Interviewer: The target is a DUF7344 domain-containing protein from Halocatena, possibly a single domain of it: MTGELTIHTESLRSLPDDTAVFESIINFRRRTMIRYMGQLPPDAAVETSELARVCAAVEQDLPLHKVNHQTYRHAYQAVRQRDIPHLADENVLKRHDRDTITRGKAFPVFIELLGAMDGQLD

The starting antibody Fv has a heavy chain (HC) and a light chain (LC), each numbered sequentially: VH: EVQLQESGPGLVKPSQSLSLTCTVTGYSITGWFAWNWLRQLPGNKLEWMGYITYDGGTDYNPSLKRRISITRDTSKNQFFLQLNSVTTEDTATYYCARGAVAGGGRLDYWGQGTSVTVSS VL: DIQMTQTTSSLSASLGDRVTISCRASQDIYNYLNWYQQKPDGTVKLLIYYASRLYSGVPSRFSGSGSGTDYSLTISNLDQDDIATYFCQQGLSTPFTFGGGTKLEIK

This is the structural model for those sequences.
Amino acid sequence: MTGELTIHTESLRSLPDDTAVFESIINFRRRTMIRYMGQLPPDAAVETSELARVCAAVEQDLPLHKVNHQTYRHAYQAVRQRDIPHLADENVLKRHDRDTITRGKAFPVFIELLGAMDGQLD
Amino acid sequence: EVQLQESGPGLVKPSQSLSLTCTVTGYSITGWFAWNWLRQLPGNKLEWMGYITYDGGTDYNPSLKRRISITRDTSKNQFFLQLNSVTTEDTATYYCARGAVAGGGRLDYWGQGTSVTVSS
Amino acid sequence: DIQMTQTTSSLSASLGDRVTISCRASQDIYNYLNWYQQKPDGTVKLLIYYASRLYSGVPSRFSGSGSGTDYSLTISNLDQDDIATYFCQQGLSTPFTFGGGTKLEIK
């Protein structure tokens, strides 16, 4: 393991267990959702449908307007039924009602972790 | 806070190449954004020229194809514009801007702009 | 390419007024419409994205509306600081394209 991936364990002790953290950052849709929320203002609220369309577009390497109905619907089911509940349980995102999503308390730590991963792609 | 700053020569002779640098502070250009070049031609005509994404991918305005190249140096947190074979019609104010990935083309931070004149 | 048209190139209004700036796309852009303010010194700021979402730090007297091919920016309670040129821009597909701008002056 390179030294660039060594993270101070005390700064991570407020996170859920290692398995839950790992499942958040290796999942392509969950990474995409975290990154997308990170490029919006900190207090922005988005709809589940918005996250689903973004995930579908990024996964298929398509412009947003070329995401077809079936691809969107499959992404929407996964995002709503699995990814949002997982990220909410980890306090990465926060649900306010059925479809409104904001950043959760753990969001800054997760976005920092993804930023470190992106730096290694150079 | 994120800041972008354009730099480069203000005067270029016709048929030569225009080279500009955008220096980014407060955010890594390897972060999940697209890094754009734009220009404002006479008559308030804003033109999107192209971008380079966080992972090095590029997309260019077809109107500038074969003349434009956008590159980056991630160690200096800079990205570059090269426009070849310029004419007086390339006289403009040039801007760099940060754009959202999959975010509807929004450009949330802009440089101050740099004036470039193409003249003998 | 998607053409963006701002038919009003110049607009004069009084302090405290409400003004509306129109923008039309040559095809449906599905609310992928952004608004920018360019001050006389050339500085540019994002005001509105996705047709109606207010960007961080932008006063609430700015609002965006519209859908399909027709969009507008409304500025309420005009302030001296609002002297600028306003541009719409479609972000549906590259090349991203801009309207011709609407210059706002306070009389």

Designer: All structures and binding effects here are predictions from computer models, not measurements.

Interviewer: What does HC A102L do?

Designer: Predicted affinity is essentially unchanged, so the parent, our running best, stays. In CDR-H3, Ala102 only grazes the target, whereas leucine packs against target Tyr36 and Val54 and hydrogen-bonds through its backbone to Gln39. These added contacts bring no evident benefit.

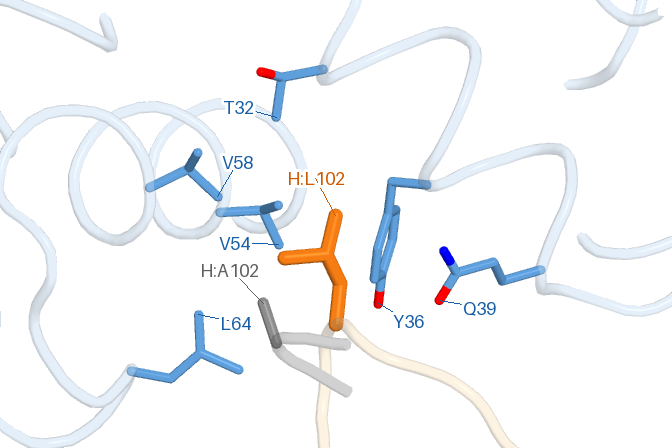
HC A102L near target Tyr36, Gln39 and Val54, with the old side chain gray, the new one orange and target residues blue. The close-ups each come from a single predicted structure, whose polar contacts are dashed; the text counts only contacts that most of the models share.

Interviewer: What about LC S56L with LC L92P?

Designer: This candidate comes out ahead in the prediction and becomes the parent. In CDR-L2, Leu56 touches target Pro41 as serine did. In CDR-L3, Pro92 keeps leucine's contact with target His65 and adds a backbone-to-backbone hydrogen bond with Leu64. Proline may steady the loop, but neither edit can be credited alone.

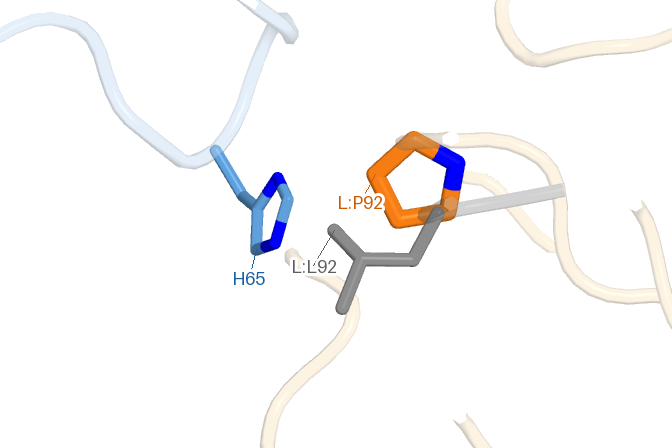
LC L92P beside target His65.

Interviewer: And HC A100T?

Designer: Predicted affinity rises, and the edit is kept. Threonine rests against target Gln39, which alanine hardly reached; a small polar side chain plausibly suits that neighbor. HC Arg106 also gains a hydrogen bond to the Gln39 backbone, while LC Ile2 and Tyr30 pick up target His65 and Arg53, respectively.

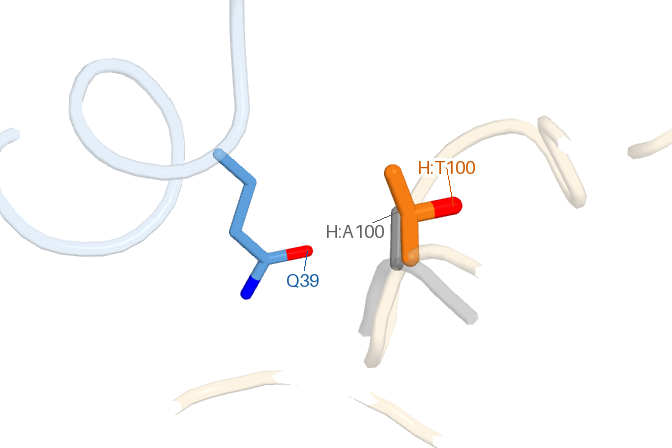
HC A100T beside target Gln39.

Interviewer: How does HC T100P fare with LC P92L?

Designer: The predicted effect is strongly negative. Pro100 largely lets go of target Gln39, and neighboring HC Val101 loses its backbone hydrogen bond there. Leu92 still touches target His65 but lacks the bond to Leu64. Both chains lose a backbone anchor, so either edit could be responsible.

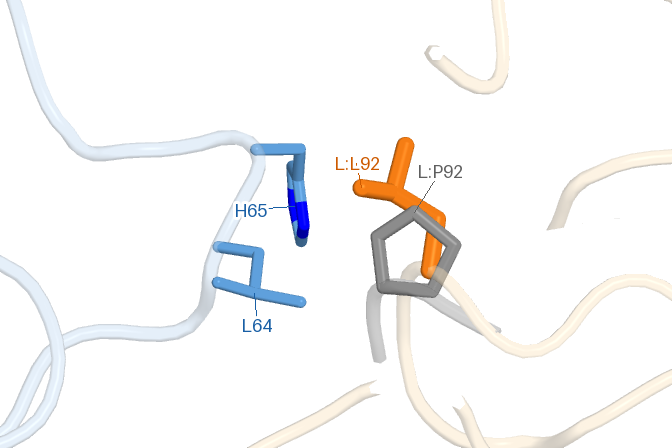
LC P92L with target Leu64 and His65.

Interviewer: What happens with HC T100G?

Designer: It is computed to be roughly neutral, and threonine stays. Glycine scarcely meets target Gln39, and the HC Arg106 bond and those LC Ile2 and Tyr30 contacts disappear. The contacts don't explain the tie, which cautions against crediting threonine's packing alone.

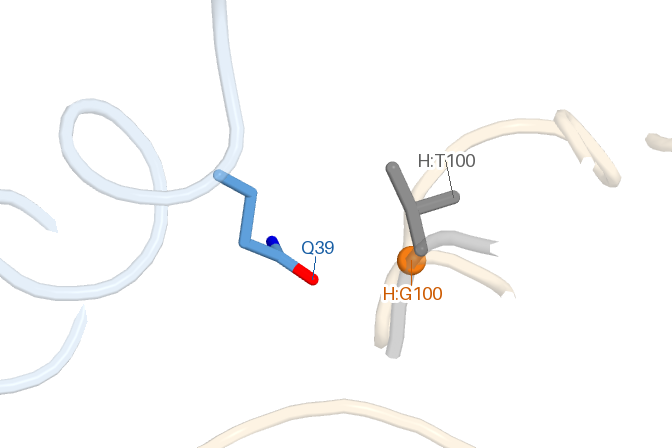
HC T100G next to target Gln39.

Interviewer: Take HC F33Q together with HC G103I.

Designer: That candidate is expected to be a weaker binder. In CDR-H1, Phe33 lay against target Gln39, while glutamine finds no lasting partner. Ile103 reaches target Tyr36, Val54 and Leu64, far more than glycine did, but LC Pro92 loses its bond to Leu64. The cost could be the missing ring, a crowded CDR-H3, or both.

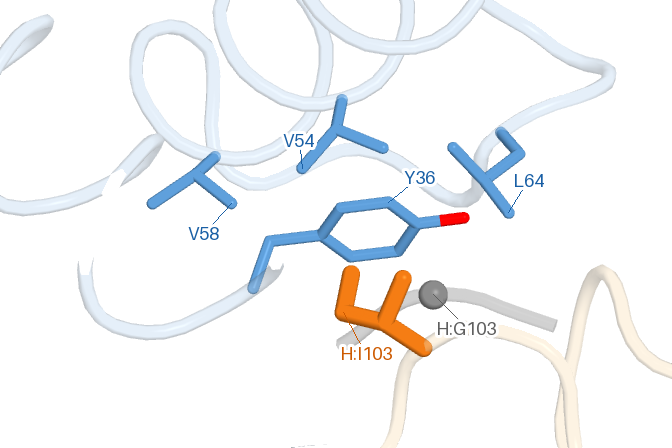
HC G103I among target Tyr36, Val54, Val58 and Leu64.

Interviewer: What does LC S93L give?

Designer: Predicted affinity falls sharply. Leucine keeps serine's contact with target Pro63 and adds His65, while LC Ile2 loses His65. It may displace its neighbor, though the contacts hardly account for so large a drop.

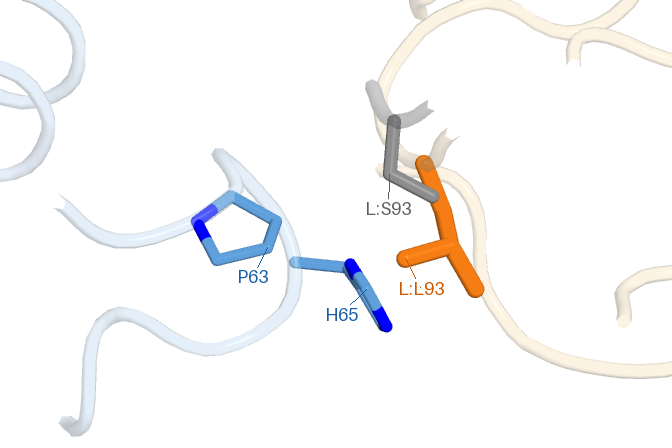
LC S93L with target Pro63 and His65.

Interviewer: And HC T100I?

Designer: It comes out behind in the prediction. Isoleucine retains target Gln39 and adds Tyr36, but LC Ile2, Tyr30 and Tyr50 lose target His65, Arg53 and Glu50, respectively. Since glycine is tolerated, I infer that extra hydrophobic bulk fits poorly here.

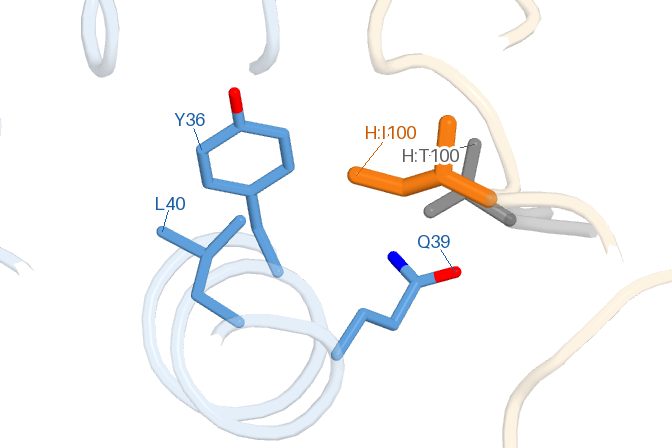
HC T100I near target Tyr36, Gln39 and Leu40.

Interviewer: What about LC P92F plus LC S93Y?

Designer: The prediction is about level, so the parent stands. The binder shifts, with Phe92 touching target Arg53, Leu64 and His65, and its backbone bond moving from Leu64 to His65. Tyr93 contacts His65, where serine met Pro63. Gains may offset losses, which include HC Arg106's bond to target Gln39.

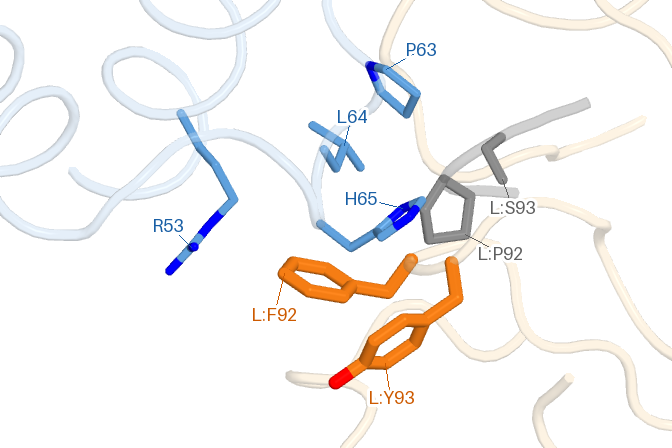
LC P92F and S93Y with target Arg53, Pro63, Leu64 and His65.

Interviewer: How does HC A102L do on the current parent?

Designer: The predicted effect is positive, and it is carried forward. Where alanine made only glancing contact, leucine lies against target Arg35 and Tyr36, again with a backbone bond to Gln39. Its hydrocarbon suits an aromatic ring and arginine's aliphatic stem. Earlier it met Val54 rather than Arg35, so the intervening edits may seat it differently.

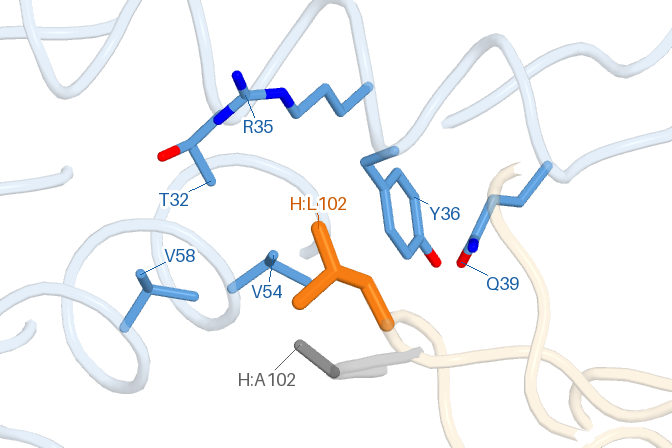
HC A102L with target Arg35, Tyr36, Gln39 and Val54.

Interviewer: What is the effect of LC R53D?

Designer: It is computed to be unfavorable. In CDR-L2, the binder's Arg53 forms a salt bridge with target Glu50, hydrogen-bonds to the Ala45 backbone and touches Val46. Aspartate gives these up and puts a negative charge near Glu50, probably causing repulsion. HC Arg106 leaves target Gln39 for Glu50 and Tyr36, apparently without making up the loss.

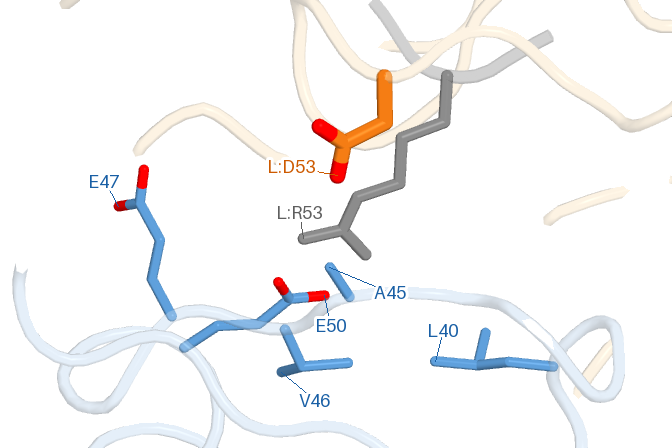
LC R53D near target Ala45, Val46 and Glu50.

Interviewer: And LC Q27F?

Designer: Predicted affinity barely moves, so glutamine stays. Both side chains touch target His65 from CDR-L1, and the ring finds no additional partner.

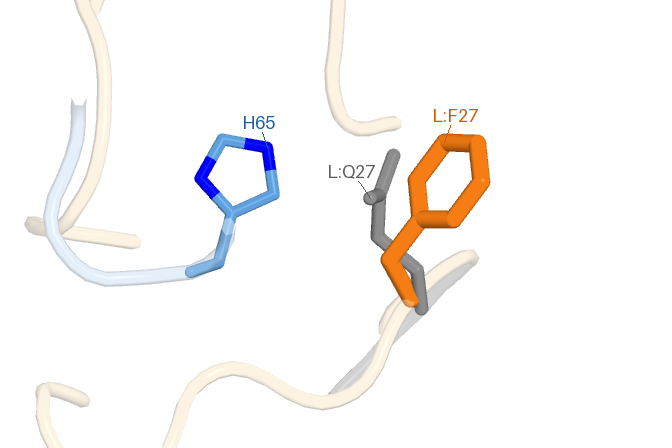
LC Q27F beside target His65.

Interviewer: What does LC P92Y do?

Designer: This candidate is expected to be a much weaker binder. Tyrosine keeps target His65 but loses the backbone bond to Leu64. The binder shifts, and HC Leu102 and Arg106 both lose their bonds to target Gln39. Size alone seems an insufficient explanation, since phenylalanine was tolerated alongside S93Y, with a replacement backbone bond.

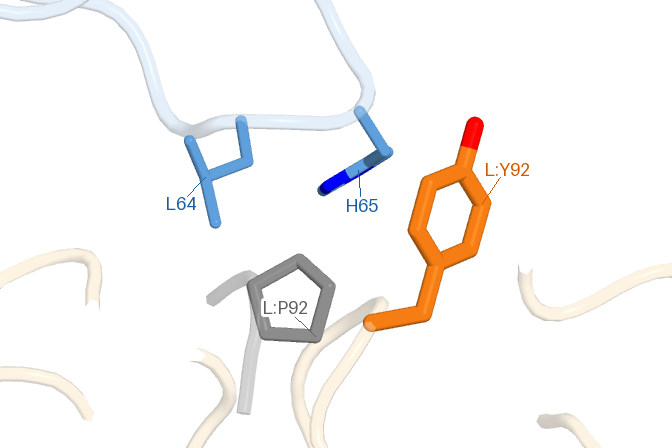
LC P92Y with target Leu64 and His65.

Interviewer: How about LC Y30S?

Designer: It falls far behind in the prediction. In CDR-L1, Tyr30 spans target Arg53 and His65, both good partners for an aromatic ring. Serine reaches only His65, and LC Pro92 loses its bond to target Leu64. New contacts form elsewhere, but the ring probably supports this part of the interface.

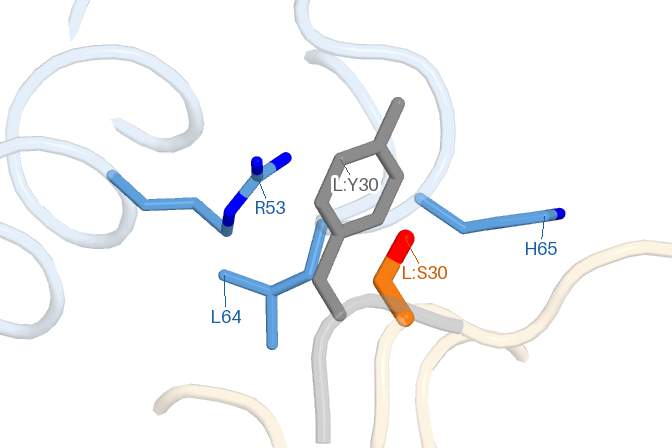
LC Y30S with target Arg53, Leu64 and His65.

Interviewer: Which design is best overall?

Designer: The one carrying HC A100T and A102L with LC S56L and L92P. Its modelled interface is confident, and it is expected to be a much stronger binder than the start: VH: EVQLQESGPGLVKPSQSLSLTCTVTGYSITGWFAWNWLRQLPGNKLEWMGYITYDGGTDYNPSLKRRISITRDTSKNQFFLQLNSVTTEDTATYYCARGTVLGGGRLDYWGQGTSVTVSS VL: DIQMTQTTSSLSASLGDRVTISCRASQDIYNYLNWYQQKPDGTVKLLIYYASRLYLGVPSRFSGSGSGTDYSLTISNLDQDDIATYFCQQGPSTPFTFGGGTKLEIK

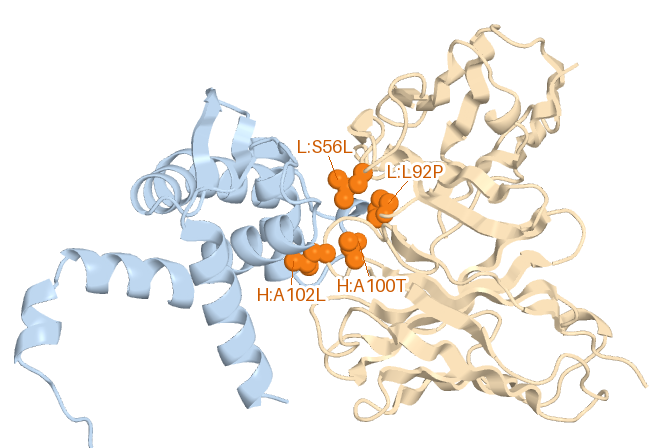
The final complex, target pale blue and binder pale orange, with side chains that differ from the start as orange spheres.

Interviewer: What does this target want from a binder?

Designer: The predictions favor a CDR-H3 gathered around target Gln39, with hydrogen bonds from HC Val101, Leu102 and Arg106, a small residue at HC 100, and leucine at HC 102 against target Arg35 and Tyr36. HC Trp32, never edited, adds broad contact with target Arg35, Ile111, Leu114, Gly115 and Asp118.

On the LC, they favor an aromatic ring at 30 for target Arg53 and His65, a positive charge at 53 for target Glu50, and proline at 92, bonded to the target Leu64 backbone. LC Tyr49, Tyr55 and Leu56 cover target Pro41.

They disfavor a negative charge facing target Glu50, isoleucine at HC 100, and, on the LC, serine at 30, tyrosine at 92 or leucine at 93. Extra packing is a poor guide by itself, especially when it costs existing contacts around target Gln39, Leu64 or His65.